Client: My target is a bacterial acyl carrier protein, which carries growing chains during fatty acid synthesis. Its sequence is MDKNQINQEVTDLLVKLFELDAADITPESRLYEDLELDSIDAVDMVVHLQKRTGKKIRPEMFRSVRTVQDVVDAVEQLIHEG

My starting minibinder is SRAEVELKRFMLRIVQLALRKRELAYVSFAADFMEYYVDSFEDERIKEQLFEIIDVLRRIEEKGKMDEELVRELRRLTDENMREAEAALQ

Modelled complex:
Amino acid sequence: MDKNQINQEVTDLLVKLFELDAADITPESRLYEDLELDSIDAVDMVVHLQKRTGKKIRPEMFRSVRTVQDVVDAVEQLIHEG
Amino acid sequence: SRAEVELKRFMLRIVQLALRKRELAYVSFAADFMEYYVDSFEDERIKEQLFEIIDVLRRIEEKGKMDEELVRELRRLTDENMREAEAALQ
Repeated sequence: MDKNQINQEVTDLLVKLFELDAADITPESRLYEDLELDSIDAVDMVVHLQKRTGKKIRPEMFRSVRTVQDVVDAVEQLIHEG
Repeated sequence: SRAEVELKRFMLRIVQLALRKRELAYVSFAADFMEYYVDSFEDERIKEQLFEIIDVLRRIEEKGKMDEELVRELRRLTDENMREAEAALQ
């Protein structure tokens, strides 16, 4: 799965899970400040990502993501970790 | 401390999410998250309360399903602890 596919999957998840407008989602979009998600929404997103990848996201990774690009990078790392 | 009570409240909100979703994936996430941070608490009463909730979460996992008796116990503990945390933050 390439980076563009991962970006599309993350965007689709955000749209579906939080009823966001895909046009408002860019790599630089900040999850809390721009997309107006709260900390519990971020947990919901992480659990869905874990279900899609079959991998557990470590707590330290959870605390470091701030933008959509950070989420895409985290998913890419999970897919490549085995 | 106030920071410890805030973290406890956040953990309780994660458990509330798991209770709302009623899926083992959320139960597992809550247990993992709480276990990762529980030893960082200095307040022994808060640690005991969190371990009690973690235990119920892990027992739900062991059953492999949202066992109604365990879910009822989890909800009771969560509600009691949430009320306590919110009172302490006033």

Where does it sit?

Consultant: Along a mostly helical surface, spanning the target's D38 to K51 and K56 to R63. The binder faces it with its first two helices and the loop between them. All structures here are computed, and every effect on binding is a prediction from how a model rates the interface, not a measurement.

Client: What does R13S/F29S do to the binder?

Consultant: R13, in helix 1, rests on the target's I40, and F29, in helix 2, covers the target's V43, V46 and V47. The design scores far below the start. S13 still touches I40, but S29 trades the valines for a hydrogen bond to the target's Q50, and the binder's F33 loses the target's F62. Serine is probably too small and polar to cover that greasy patch.

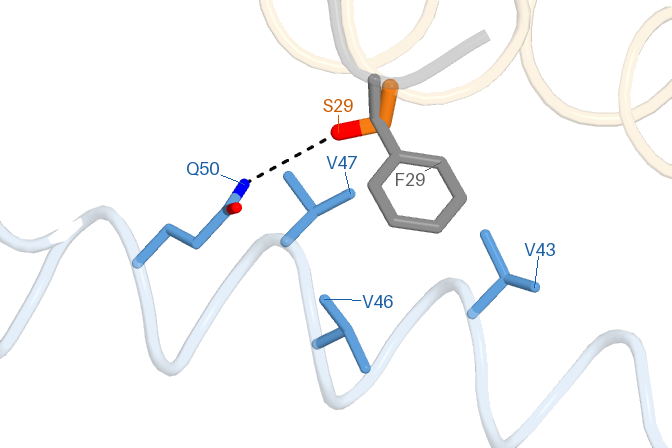
F29S beside target V43, V46, V47 and Q50, with the old side chain gray, the new one orange and target residues blue. Only one of the repeated predictions is pictured each time, with dashes for its possible hydrogen bonds; a bond that most other predictions lack is treated as absent in the text.

Client: And F10M/Y26A?

Consultant: F10, in helix 1, lies against the target's S39 and I40. Y26, in helix 2, hydrogen-bonds to the target's D44 and H48 and leans on D44 and V47. This one also lands far below the start. M10 only grazes its partners, A26 keeps just V47, and the binder's F29 loses V47. New hydrogen bonds elsewhere apparently cannot replace two aromatic rings.

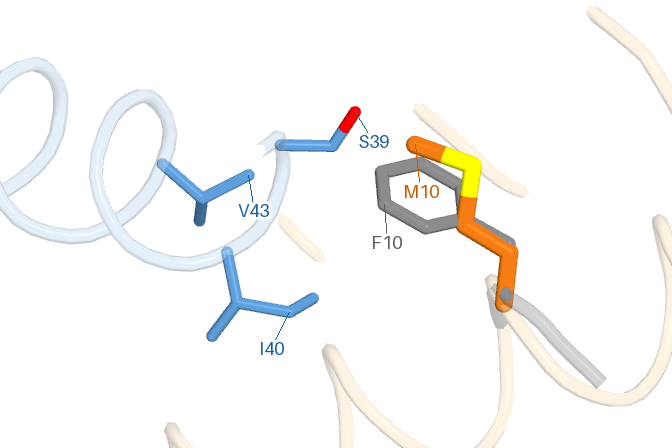
F10M with target S39, I40 and V43.

Client: What about K21R/Y26N?

Consultant: K21, in helix 1, forms a salt bridge with the target's D44, which Y26 also holds. The pair scores below the start. R21 preserves the bridge, while N26 touches only the target's V47. Asparagine can hydrogen-bond, but likely lacks tyrosine's reach.

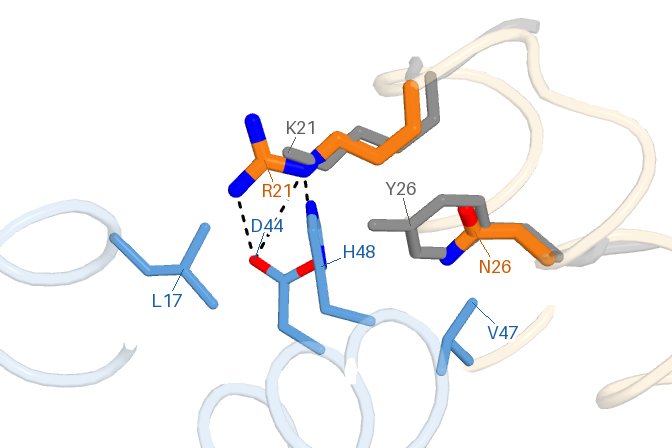
Y26N and K21R with target D44, V47 and H48.

Client: How does K21H/E23I fare?

Consultant: Besides K21's bridge to the target's D44, this involves the loop residue E23, which pairs with the target's K51. The score falls below the start. H21 hardly reaches D44, and I23 has no lasting contact. Losing both charge pairs is a plausible cause, though their shares cannot be separated.

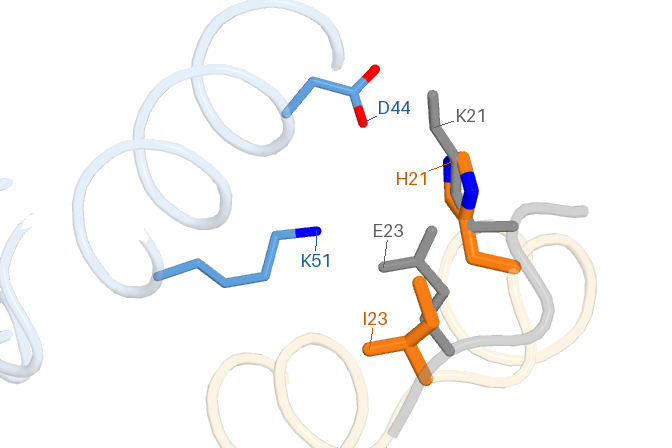
K21H and E23I with target D44 and K51.

Client: What happens with V5I/R13K?

Consultant: V5, in helix 1, makes no consistent contact, and R13 sits on the target's I40. The design scores level with the start, which remains the best design so far. I5 stays off the target and K13 keeps I40, presumably because lysine offers a similar long hydrocarbon stem.

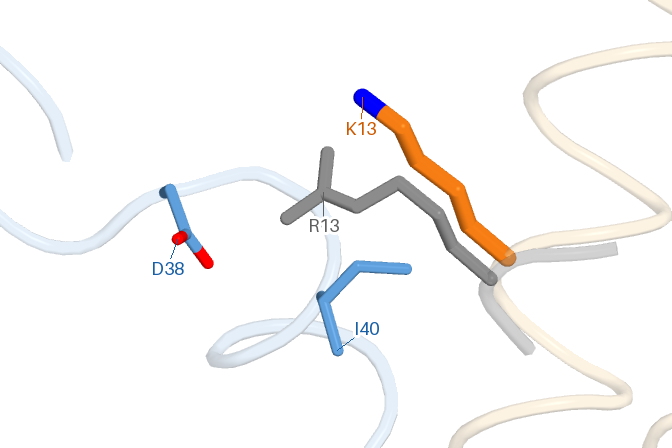
R13K with target D38 and I40.

Client: And F10L/L17F?

Consultant: F10 meets the target's S39 and I40, while L17, further along helix 1, contacts the target's I40, V43 and D44. This scores above the start and becomes the best design so far, so both mutations carry forward. F17 keeps all three partners, whereas L10 merely brushes S39. The binder's K21 loses its bridge, and its A25 leaves the target's K51. The broader ring at 17 may fill the surface better, but neither mutation appears alone.

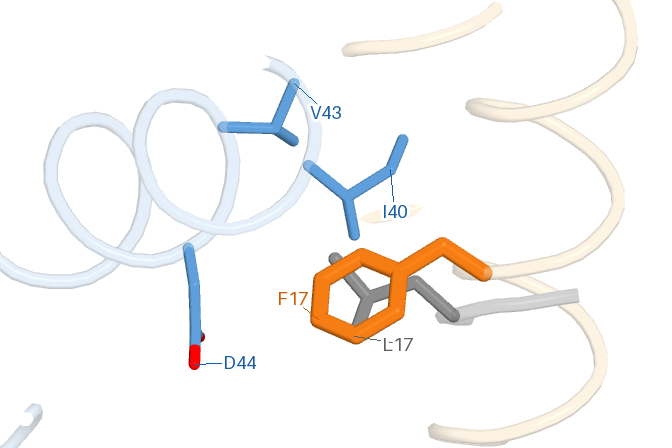
L17F with target I40, V43 and D44.

Client: From there, what does I14A/Y26H do?

Consultant: I14, in helix 1, sits against the target's V43. Y26 still hydrogen-bonds to the target's D44 and leans on D44 and V47. The result is far below the best design so far. H26 retains the hydrogen bond and V47, but A14 scarcely touches the target. The binder's F17 also loses V43, and its F33 loses the target's F62. Smaller side chains seem to loosen the surrounding packing even when a hydrogen bond survives.

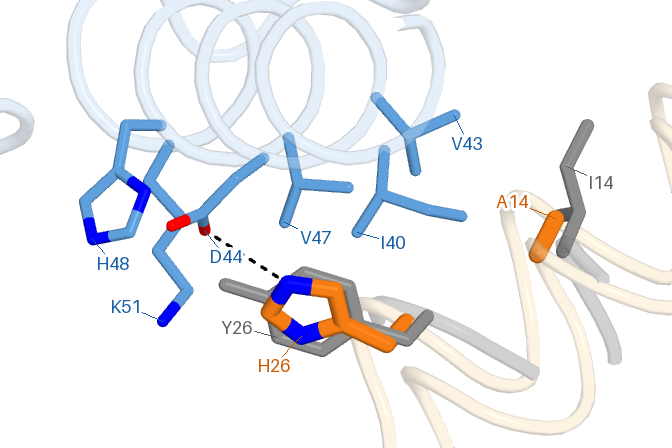
Y26H and I14A with target I40, V43, D44 and V47.

Client: How about K21R/F33E?

Consultant: K21 now only skims the target's D44, and F33, in helix 2, lies against the target's F62 and R63. These mutations score far below the best design so far. R21 grazes the target's H48, while E33 gains a salt bridge with R63 but gives up F62. An exposed charge pair is probably a poor exchange for covering a hydrophobic ring.

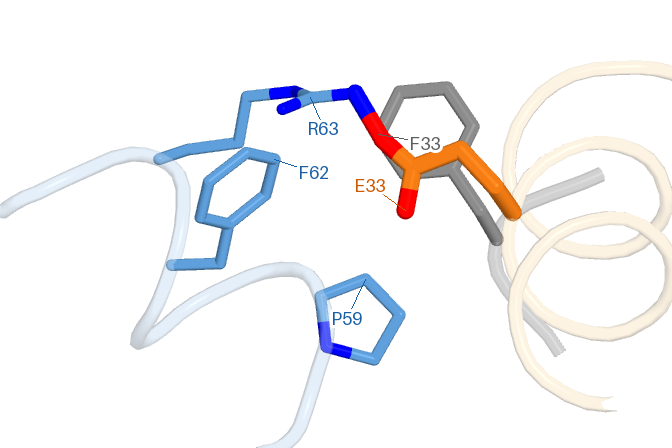
F33E with target P59, F62 and R63.

Client: What of R13K/F29N?

Consultant: In the best design so far, R13 touches the target's I40 and pairs with its D38, while F29 spans the three target valines and F62. The variant scores below it. K13 loses the bridge and nearly loses I40, N29 keeps only V47, and the binder's Y37 leaves the target's R63. Since R13K was tolerated earlier, I suspect the small polar residue at 29, although the lost bridge may contribute.

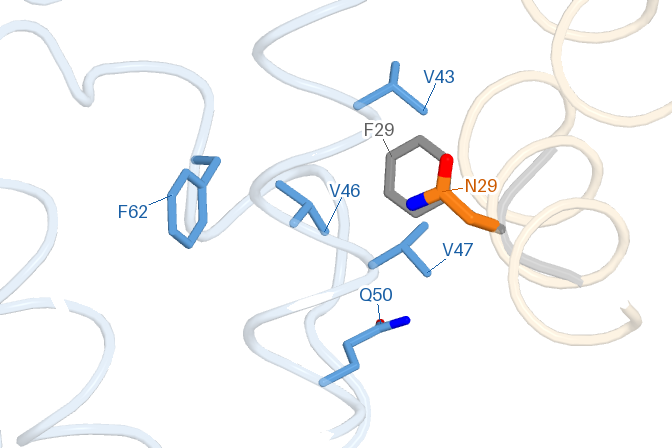
F29N with target V43, V46, V47 and F62.

Client: And R13I/F33D?

Consultant: R13 engages the target's D38 and I40, and F33 its F62 and R63. The design comes in below the best design so far. I13 holds I40 but cannot form a salt bridge, and D33 just brushes the target's P59. As with glutamate, an acid at 33 leaves F62 uncovered, which may explain part of the drop.

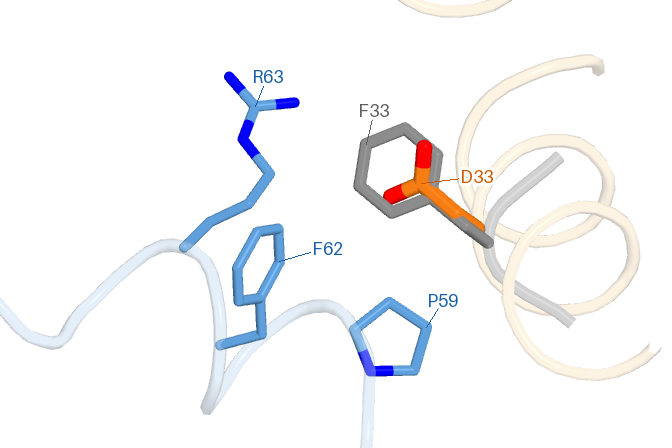
F33D with target P59, F62 and R63.

Client: What does F17R/F33Q give?

Consultant: F17 covers the target's I40, V43 and D44, and F33 its F62 and R63. The score is about even with the best design so far, so neither mutation is kept. R17 lays its stem on I40 and bridges to D44. Q33 keeps F62 and hydrogen-bonds to the target's P59 backbone. The binder's I14 gains F62, and its Y26 gains V43. Polar residues seem acceptable here when they preserve packing and their tips find partners.

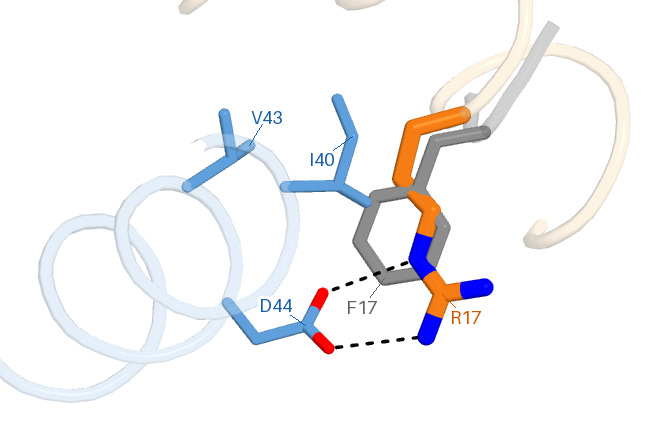
F17R with target I40, V43 and D44.

Client: What about F33K/Y36F?

Consultant: F33 rests on the target's F62 and R63, and Y36, a turn along helix 2, on its P59 and E60. This scores far below the best design so far. F36 keeps both partners and adds R63, but K33 is left with a glancing contact to P59. Lysine is the likelier cause, since it abandons F62 and brings positive charge near R63.

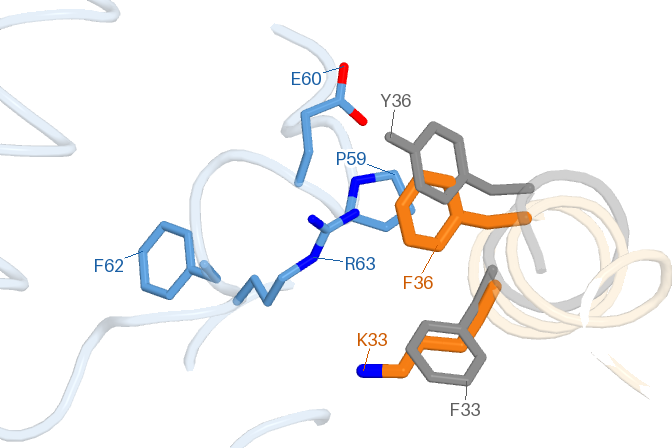
Y36F and F33K with target P59, E60, F62 and R63.

Client: And L10V/Y37W?

Consultant: L10 lightly touches the target's S39, and Y37, in helix 2, lies against the target's R63. Together the mutations score below the best design so far. V10 has no stable contact, W37 keeps R63, and the binder's F33 loses the target's F62. Valine may be too short, or the bulky tryptophan may disturb F33.

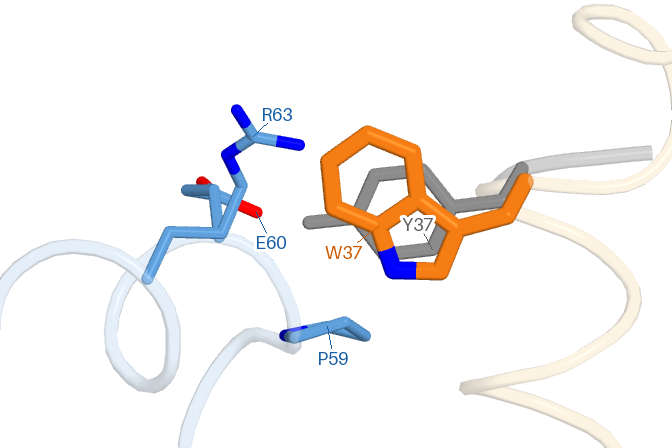
Y37W with target P59, E60 and R63.

Client: How does L7E/L10F do?

Consultant: Both leucines are in helix 1, with L7 grazing the target's R63 and L10 its S39. The design scores above the best design so far and takes its place, with both mutations kept. E7 forms a salt bridge with R63, and the restored F10 settles against S39. Two marginal contacts become firmer, and either could account for the predicted gain.

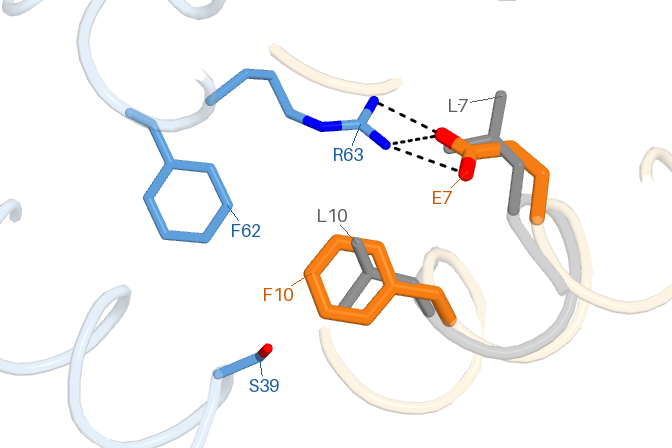
L10F and L7E with target S39, F62 and R63.

Client: What happens with S28D/F51R?

Consultant: S28, in helix 2, just reaches the target's K56, and the binder's F51, in helix 3, has no regular contact. The score roughly matches the best design so far, which stands. D28 bridges to K56, R51 stays off the target, and the binder's Y37 picks up the target's P59. The bridge may add little because the binder's D32 already pairs with that lysine.

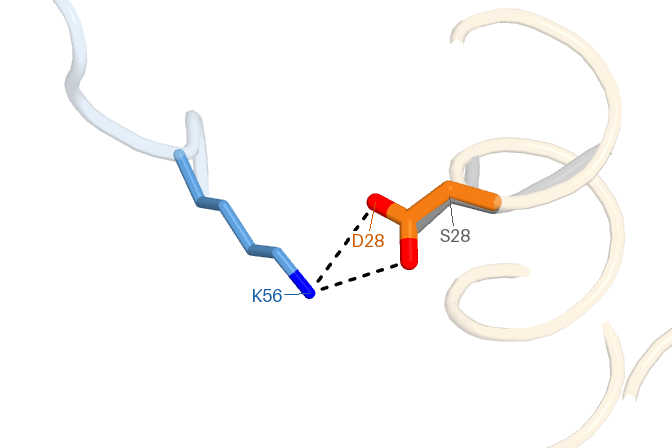
S28D with target K56.

Client: And E7M/I60L?

Consultant: E7 pairs with the target's R63, while the binder's I60, in helix 3, makes no persistent contact. This scores about the same as the best design so far and is not adopted. M7 only skims R63, and L60 stays clear. The bridge therefore looks dispensable, hinting that F10 mattered more in the preceding gain.

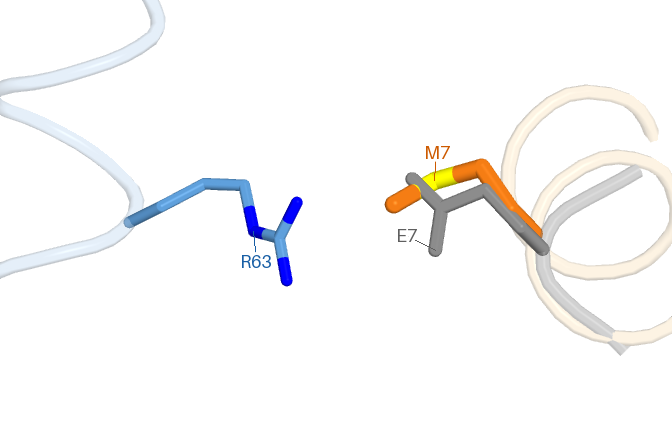
E7M with target R63.

Client: Which design is best overall?

Consultant: The one from L7E/L10F, which differs from the start by L7E/L17F. It scores far above the start, with a confidently predicted interface. Its sequence is SRAEVEEKRFMLRIVQFALRKRELAYVSFAADFMEYYVDSFEDERIKEQLFEIIDVLRRIEEKGKMDEELVRELRRLTDENMREAEAALQ

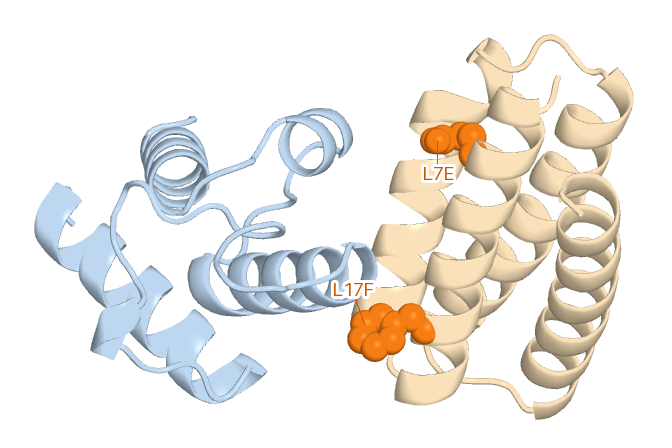
The final complex, with the target pale blue, the binder pale orange and side chains differing from the start as orange spheres.

Client: So what does this target want from a binder?

Consultant: The predictions favor large side chains covering its hydrophobic strip, though paired mutations make individual credit uncertain. The binder's F29 spans the target's V43, V46, V47 and F62, with I14 and F17 also meeting V43. Y26 combines packing on V47 with a hydrogen bond to the target's D44, and F10 supplies a ring against the target's S39. Position 33 does best uncharged and touching F62. Phenylalanine serves at both 17 and 33, while arginine and glutamine are tolerated there together.

Around the edge, the binder's R13 lays a long stem on the target's I40, and its Y36 and Y37 rest on the target's P59, E60 and R63. The binder's E7, E23 and D32 complement the target's R63, K51 and K56, though extra salt bridges do not reliably raise predicted binding.

The predictions argue against shrinking binder positions 14, 26 or 29, putting either charge at 33, removing the charges at 21 and 23 together, or giving up hydrophobic coverage for a single polar contact.